The target is an Imm26 family immunity protein from Gammaproteobacteria.

Target sequence: MKPLIKPEPGDLFYIPALNISDVNGFVLARYIEFIKPNLGYLIEVFDHFYTEPPEKKSDVDMSDRLFRPIFCSMRFSDIPKWKILFSDLDYDKSKSGYERISFAFDGSIWIGGVSKKVKSEQLINIEPSICWRMDHIVFRTIAHLKGLVQKK

Starting minibinder sequence: MTEEKREELIEILAPLADESDRESDERVRDAIKKAMEILVREANDNLAEAEREFMAIMAEIEERRRRR

In silico complex, binder last:
Amino acid sequence: MKPLIKPEPGDLFYIPALNISDVNGFVLARYIEFIKPNLGYLIEVFDHFYTEPPEKKSDVDMSDRLFRPIFCSMRFSDIPKWKILFSDLDYDKSKSGYERISFAFDGSIWIGGVSKKVKSEQLINIEPSICWRMDHIVFRTIAHLKGLVQKK
Amino acid sequence: MTEEKREELIEILAPLADESDRESDERVRDAIKKAMEILVREANDNLAEAEREFMAIMAEIEERRRRR
């Protein structure tokens, strides 16, 4: 049995993927924060595709997201699927624009940890508050890299 | 989607839920690629619909793993 790896805010980990040419590789994601009580791990996925692991953190491109941030269940018994490449001891969630990250709930919008009631029309273009499984995150990542969805 | 295609997708994707700790990332990527080709075709190139079907099939696989 392998020991569990618990991510810390700012940890960079890889998501396996295929690019538009079906080349095997990965993108990087950053863990932002665990959102209580039951929303899970808030992550952001960056759009730079790698065929080789970056050797140092300075080689990582975090300038643009592949898609907007999501909650991730991580299925935390499946540690081998999450490979933490780098940590950032000086990370603060403001580096990820946490205060502007939003999610749609039934009748409510969550923005940067604060919920308020809104009309349903105000939720149309807001990320649903779904807790994504690893395999679905891989699907979403590949779909974006292949240009099957518009980048947002 | 036909039940036949749904079962085909389950066959492609079920191993991802039951693979050993040593299963390679390449196998995960290949299974997702194969499933995506079917899902996008069945959804008439509507990726939002394909994504919803993918989520439904992954839920079915999990339910089958829990059944008695």

Every structure and effect described here is a computed prediction, not a measurement.

The binder is altered by p.Met55Glu and p.Glu62Arg. Its predicted grip is thereby greatly loosened relative to the starting design, which serves as the reference. There, Met55 rests against target His136, and Glu62 forms a salt bridge with target Arg133. Placing one arginine opposite another may cause repulsion, but the candidate has no reliable pose in which to check this.

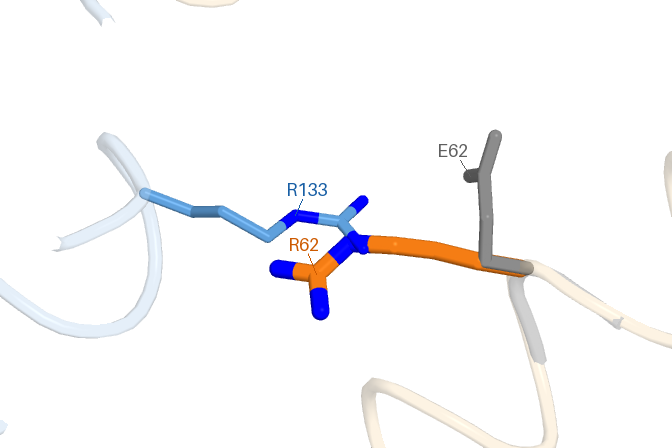
The p.Glu62Arg site and target Arg133, overlaid on the reference pose, with the old side chain gray, the new one orange and the target blue. Throughout, dashed lines are the polar contacts of just the one model drawn; some don't hold up in repeat predictions, and the text doesn't count them.

The p.Leu16Gln and p.Phe54Asn candidate is compared with the reference. Its predicted binding is judged far worse, and its placement is uncertain. Binder Leu16 has no steady target contact, whereas Phe54, in helix 3, lies against target Asp135, His136 and Phe139. A small, polar asparagine probably cannot replace that broad aromatic surface.

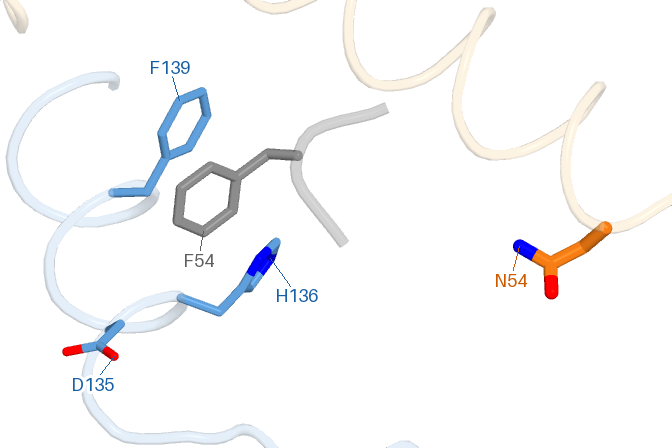
The p.Phe54Asn site with target Asp135, His136 and Phe139, overlaid on the reference pose.

Introducing p.Glu26Asn and p.Phe54Ala strongly disfavors predicted binding. Again, no dependable pose emerges. Binder Glu26 only grazes target Asn24, so the loss of the ring at position 54 is the likelier cause.

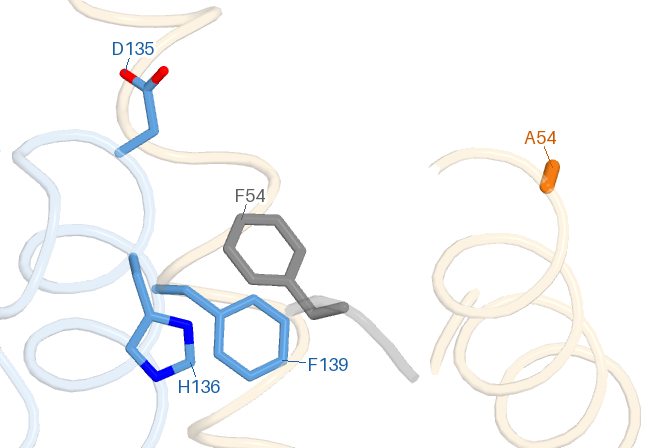
The p.Phe54Ala site with target Asp135, His136 and Phe139, overlaid on the reference pose.

Should the binder carry p.Ala17Glu and p.Met58Arg, its affinity is expected to fall sharply. Binder Ala17 makes no lasting target contact, and Met58 lies against target Asp135. Arginine could in principle pair with that aspartate, so the old contacts do not explain the result, and the new pose is too uncertain to interpret.

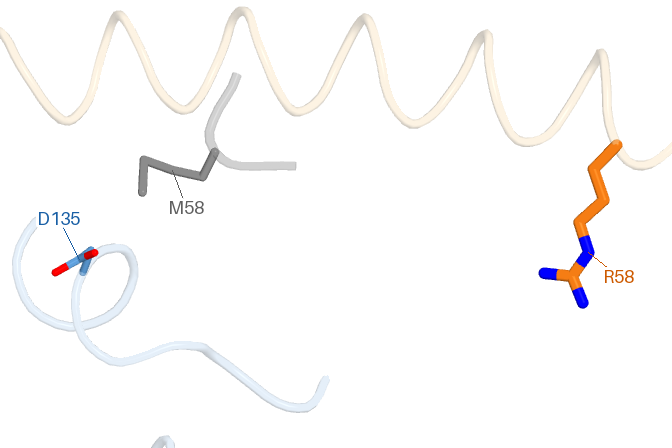
The p.Met58Arg site and target Asp135, overlaid on the reference pose.

For this binder, p.Ile32Ala with p.Glu51Ser greatly hinders predicted binding. In the reference, Ile32 of helix 2 meets the hydrophobic target residues Val138, Phe139 and Ile142, while Glu51 hydrogen-bonds to target His136. Both replacements are shorter and may fall short of these partners, although the candidate cannot be placed with confidence.

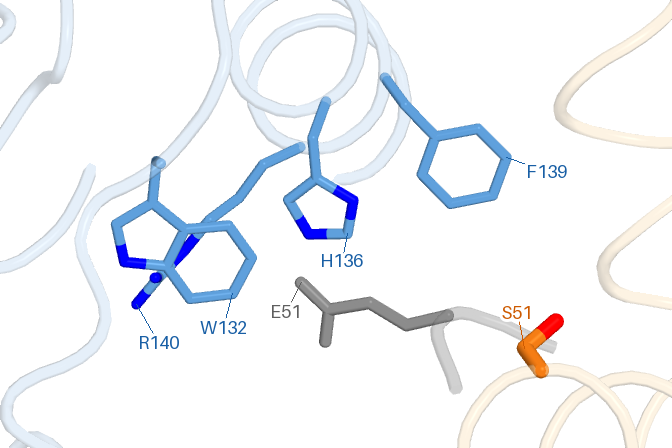
The p.Glu51Ser site with target Trp132, His136, Phe139 and Arg140, overlaid on the reference pose.

The binder is altered by p.Arg29Ser and p.Ile32Leu. Its modelled grip is thereby much weakened. Arg29 lies along target Pro16, Ala17, Leu18 and Asn24, hydrogen-bonding to Asn24 and the backbone of Ala17 and Gly25. Serine keeps only the packing against Ala17 and Leu18. The differently branched Leu32 misses target Ile142, and helix 3 also loses contacts. Either mutation could be responsible.

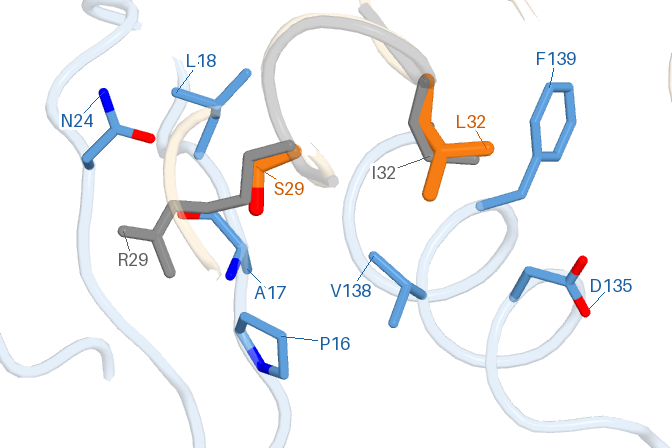
The p.Arg29Ser and p.Ile32Leu sites with target Pro16, Ala17, Leu18, Asn24, Asp135, Val138 and Phe139.

The p.Met36Leu and p.Asp45Gly candidate is set against the reference. Its predicted binding is judged better, and it becomes the new reference. Leu36 covers the same target residues as methionine: Phe139, Ile142, Ala143 and Leu148. Gly45, in a loop, just brushes target Lys151, and binder Glu51 gains a salt bridge with target Arg140. Leucine's lower flexibility or glycine's freedom to turn might help, but their effects cannot be separated.

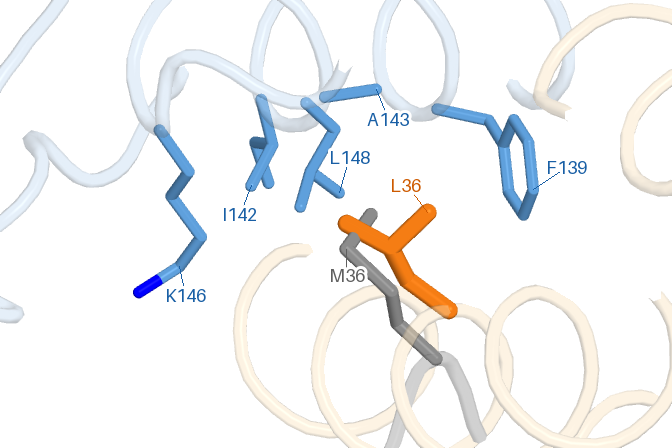
The p.Met36Leu site with target Phe139, Ile142, Ala143, Lys146 and Leu148.

Introducing p.Leu36Ala and p.Asn44Ile has an essentially neutral influence on predicted binding, and the reference is retained. Ala36 keeps only target Phe139, while Ile44 makes a glancing contact with target Gln150. The wider reach of leucine therefore seems dispensable, unless other changes compensate.

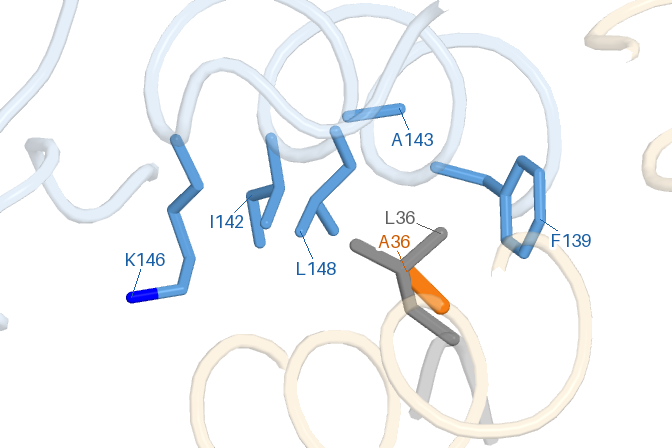
The p.Leu36Ala site with target Phe139, Ile142, Ala143, Lys146 and Leu148.

Should the binder carry p.Ser24Ala and p.Asp25Glu, its affinity is predicted to fall. Binder position 24 has no steady target contact in either form. Glu25 preserves the hydrogen bond to target Tyr14 and reaches target Lys83, but gives up packing against target Pro16. Binder Glu62 also loses its salt bridge with target Arg133. The shorter aspartate may fit this site better.

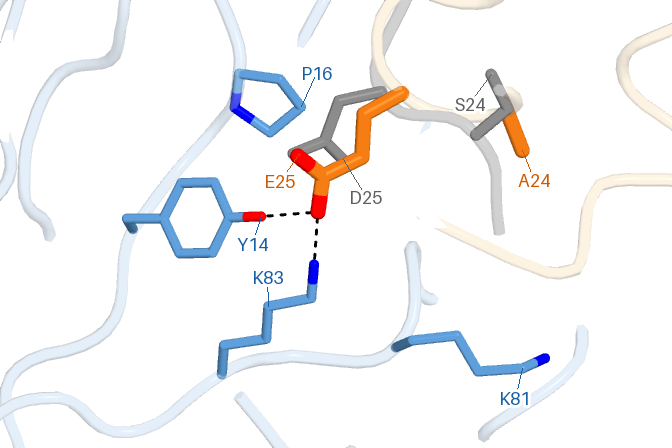
The p.Asp25Glu and p.Ser24Ala sites with target Tyr14, Pro16, Lys81 and Lys83.

For this binder, p.Asp21Pro with p.Leu47Phe helps predicted binding, and both are carried forward in a new reference. Leu47 rests on target Ala143, whereas Phe47 also reaches target Phe139 and Val149. The backbones of binder Phe47 and Gly45 now hydrogen-bond to target Gln150. The ring plausibly fills this hydrophobic patch more completely, though Pro21, without steady target contact, could contribute by stiffening its loop.

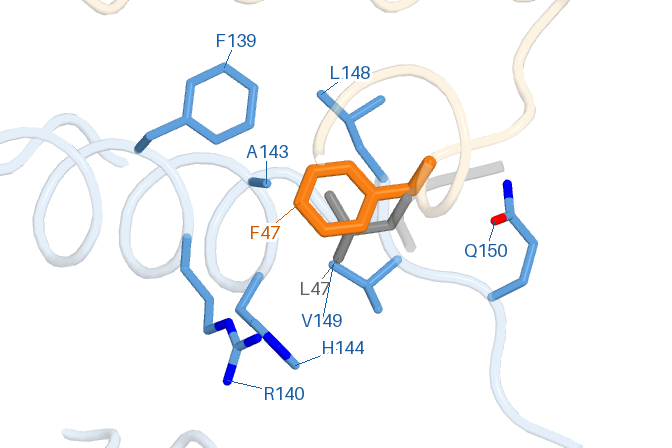
The p.Leu47Phe site with target Phe139, Arg140, Ala143, His144, Leu148, Val149 and Gln150.

The binder is altered by p.Phe54Ile and p.Glu62Asp. Its predicted grip is thereby greatly loosened. The pose shifts, and Ile54 retains target Phe139 but loses Asp135 and His136. Asp62 keeps the salt bridge to target Arg133 but not the one to Arg75. Taken with the asparagine and alanine candidates, this suggests that position 54 needs a ring's breadth as well as hydrophobicity.

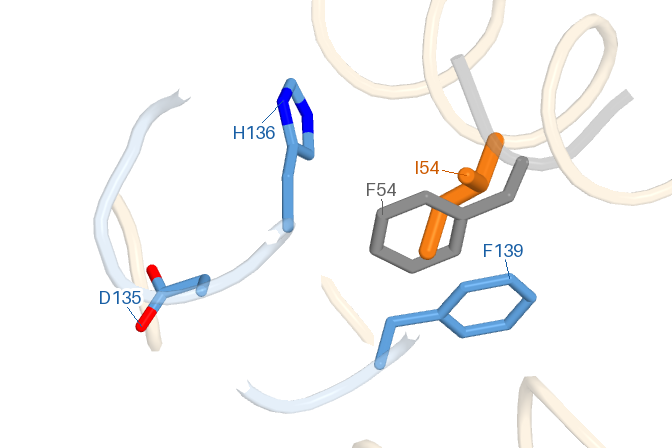
The p.Phe54Ile site with target Asp135, His136 and Phe139.

The p.Arg27Glu and p.Asp30Arg candidate is weighed against the reference. Its predicted binding is judged about equivalent, and it is not adopted. Neither helix 2 position steadily contacts the target before or after, which probably explains why reversing their charges is tolerated.

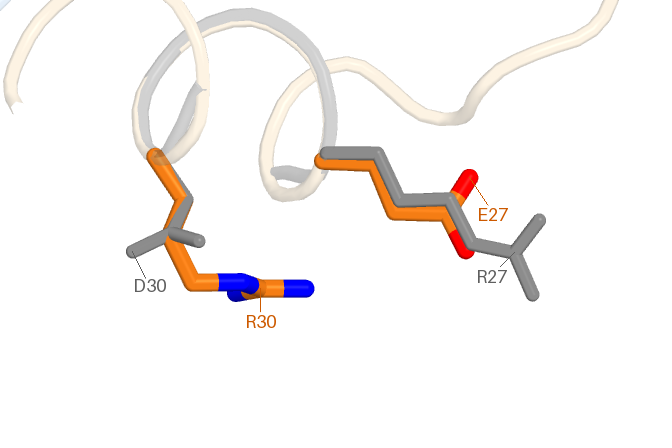
The p.Arg27Glu and p.Asp30Arg sites, with no target residue close enough to be drawn.

Introducing p.Ala14Met and p.Ala48Glu has little influence on predicted binding, so the reference stands. Binder position 14 remains without a steady partner. Ala48 only skims target Gln150, while Glu48 forms a salt bridge with target Lys152. Such a pair may gain little if water can solvate both charges equally well.

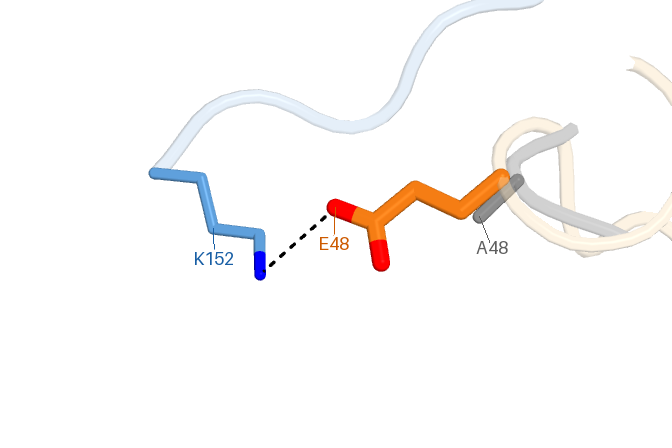
The p.Ala48Glu site with target Lys152.

Should the binder carry p.Arg29Pro and p.Phe47Trp, its affinity is expected to drop steeply. Trp47 keeps the contacts of phenylalanine and adds target Arg140. Pro29 still touches target Pro16, Ala17 and Leu18, but loses the hydrogen bonds to the backbone of Ala17 and Gly25, and may distort helix 2. Proline is the stronger suspect, although tryptophan is not tested alone.

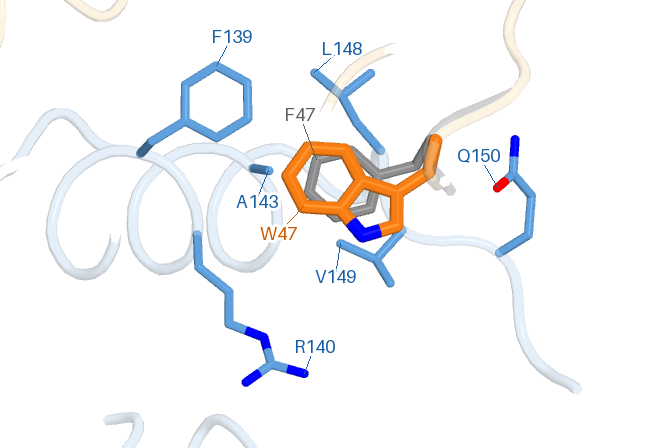
The p.Phe47Trp site with target Phe139, Arg140, Ala143, Leu148, Val149 and Gln150.

For this binder, p.Leu36Ala with p.Ala48Glu is roughly neutral for predicted binding, and neither is kept. Ala36 again gives up target Ile142, Ala143 and Leu148 while retaining Phe139. Here Glu48 finds no steady partner, so a new salt bridge cannot be masking the loss. Position 36 appears to tolerate a small side chain.

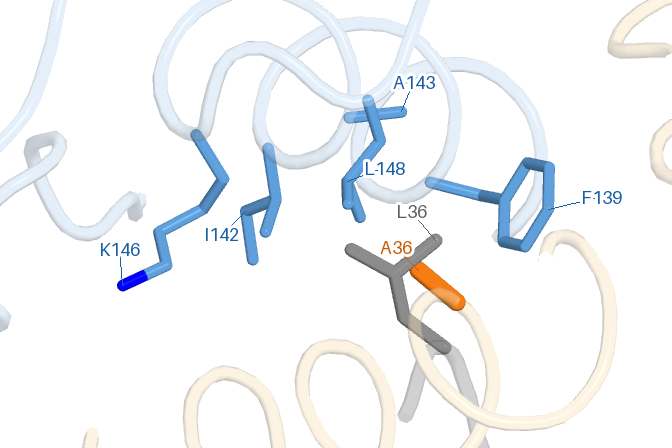
The p.Leu36Ala site with target Phe139, Ile142, Ala143, Lys146 and Leu148.

The binder is altered by p.Arg22Asp and p.Phe47Ser. Its modelled grip is thereby loosened. Binder Arg22 lies against target Trp82, a contact that aspartate loses, though the change also removes a like charge near target Lys2. Ser47 still touches target Val149 and hydrogen-bonds to the backbone of Leu148, but abandons Phe139 and Ala143, and the backbone bonds to Gln150 disappear. The lost packing at either site may outweigh the new polar contact.

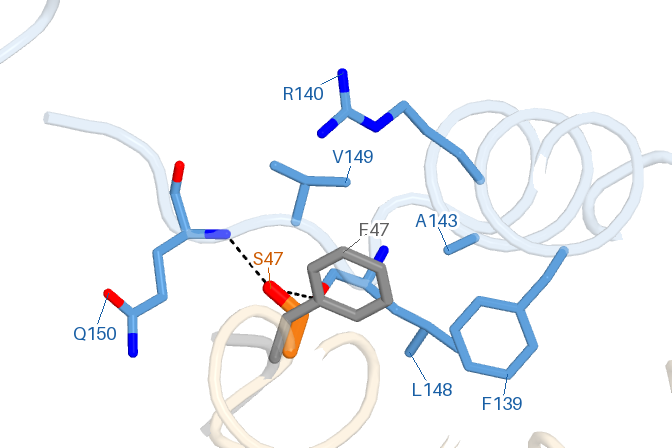
The p.Phe47Ser site with target Phe139, Arg140, Ala143, Leu148, Val149 and Gln150.

The p.Ile32Phe and p.Glu51Met candidate is compared with the reference. Its predicted binding is judged far worse. Despite its size, Phe32 loses target Ile142, as leucine does, suggesting that shape matters here. Met51 lies against target Trp132, Phe139 and Arg140, but forfeits glutamate's hydrogen bond to His136 and salt bridge with Arg140. Both changes are plausible causes.

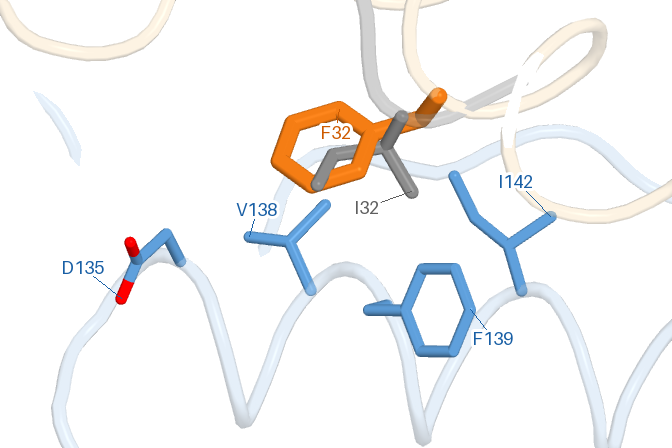
The p.Ile32Phe site with target Asp135, Val138, Phe139 and Ile142.

Introducing p.Met58Lys and p.Glu62Trp leaves predicted binding about the same, and the reference is kept. Lys58 turns a marginal contact with target Asp135 into a salt bridge. Trp62 lies against target Arg133, giving up the salt bridges to it and Arg75. Gain and loss may cancel, or both sites may matter little. Evidently, position 62 need not always be acidic, and position 58 can accept a positive charge.

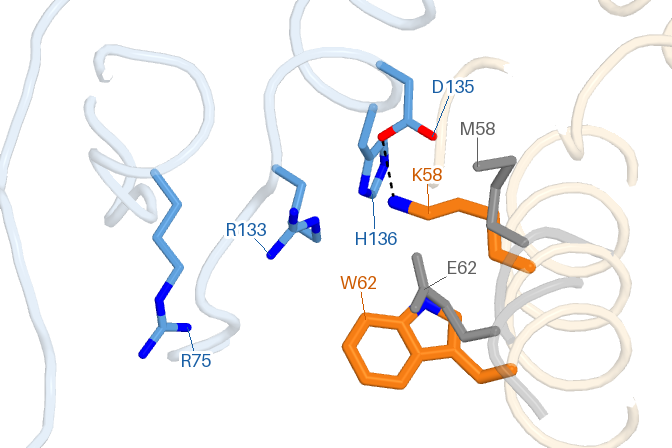
The p.Met58Lys and p.Glu62Trp sites with target Arg75, Arg133, Asp135 and His136.

The best design overall carries p.Asp21Pro, p.Met36Leu, p.Asp45Gly and p.Leu47Phe. It is predicted to bind far better than the starting design, with a confidently modelled interface.

Final sequence: MTEEKREELIEILAPLADESPRESDERVRDAIKKALEILVREANGNFAEAEREFMAIMAEIEERRRRR

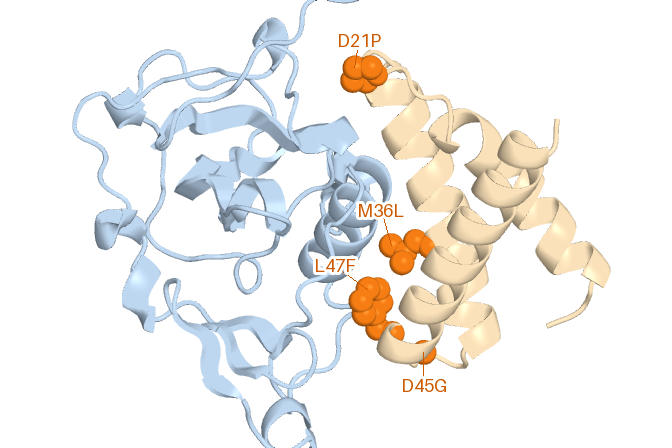
The final complex, with the target pale blue, the binder pale orange and side chains that differ from the start shown as orange spheres.

The predictions favor a binder whose helices 2 and 3 enclose the hydrophobic surface around target Phe139, although the mutations come in pairs, so each individual preference is an inference. The core calls for a branched isoleucine at binder position 32, reaching target Val138 and Ile142, and for phenylalanine at 54, against His136, and at 47, against Ala143 and Val149. Position 36 accepts leucine or alanine, and glycine suits the loop at 45.

Around this core, the favored polar residues are binder Arg29 for the target backbone at Ala17 and Gly25, Asp25 for target Tyr14, and Glu51 for target His136 and Arg140. Binder positions 14, 27, 30 and 48 appear permissive, and an added salt bridge is no guarantee of improvement. The changes to avoid are removing the ring at 47 or 54, reshaping Ile32, stripping Arg29 or Glu51 of their polar contacts and, more tentatively, placing arginine at 62 opposite target Arg133.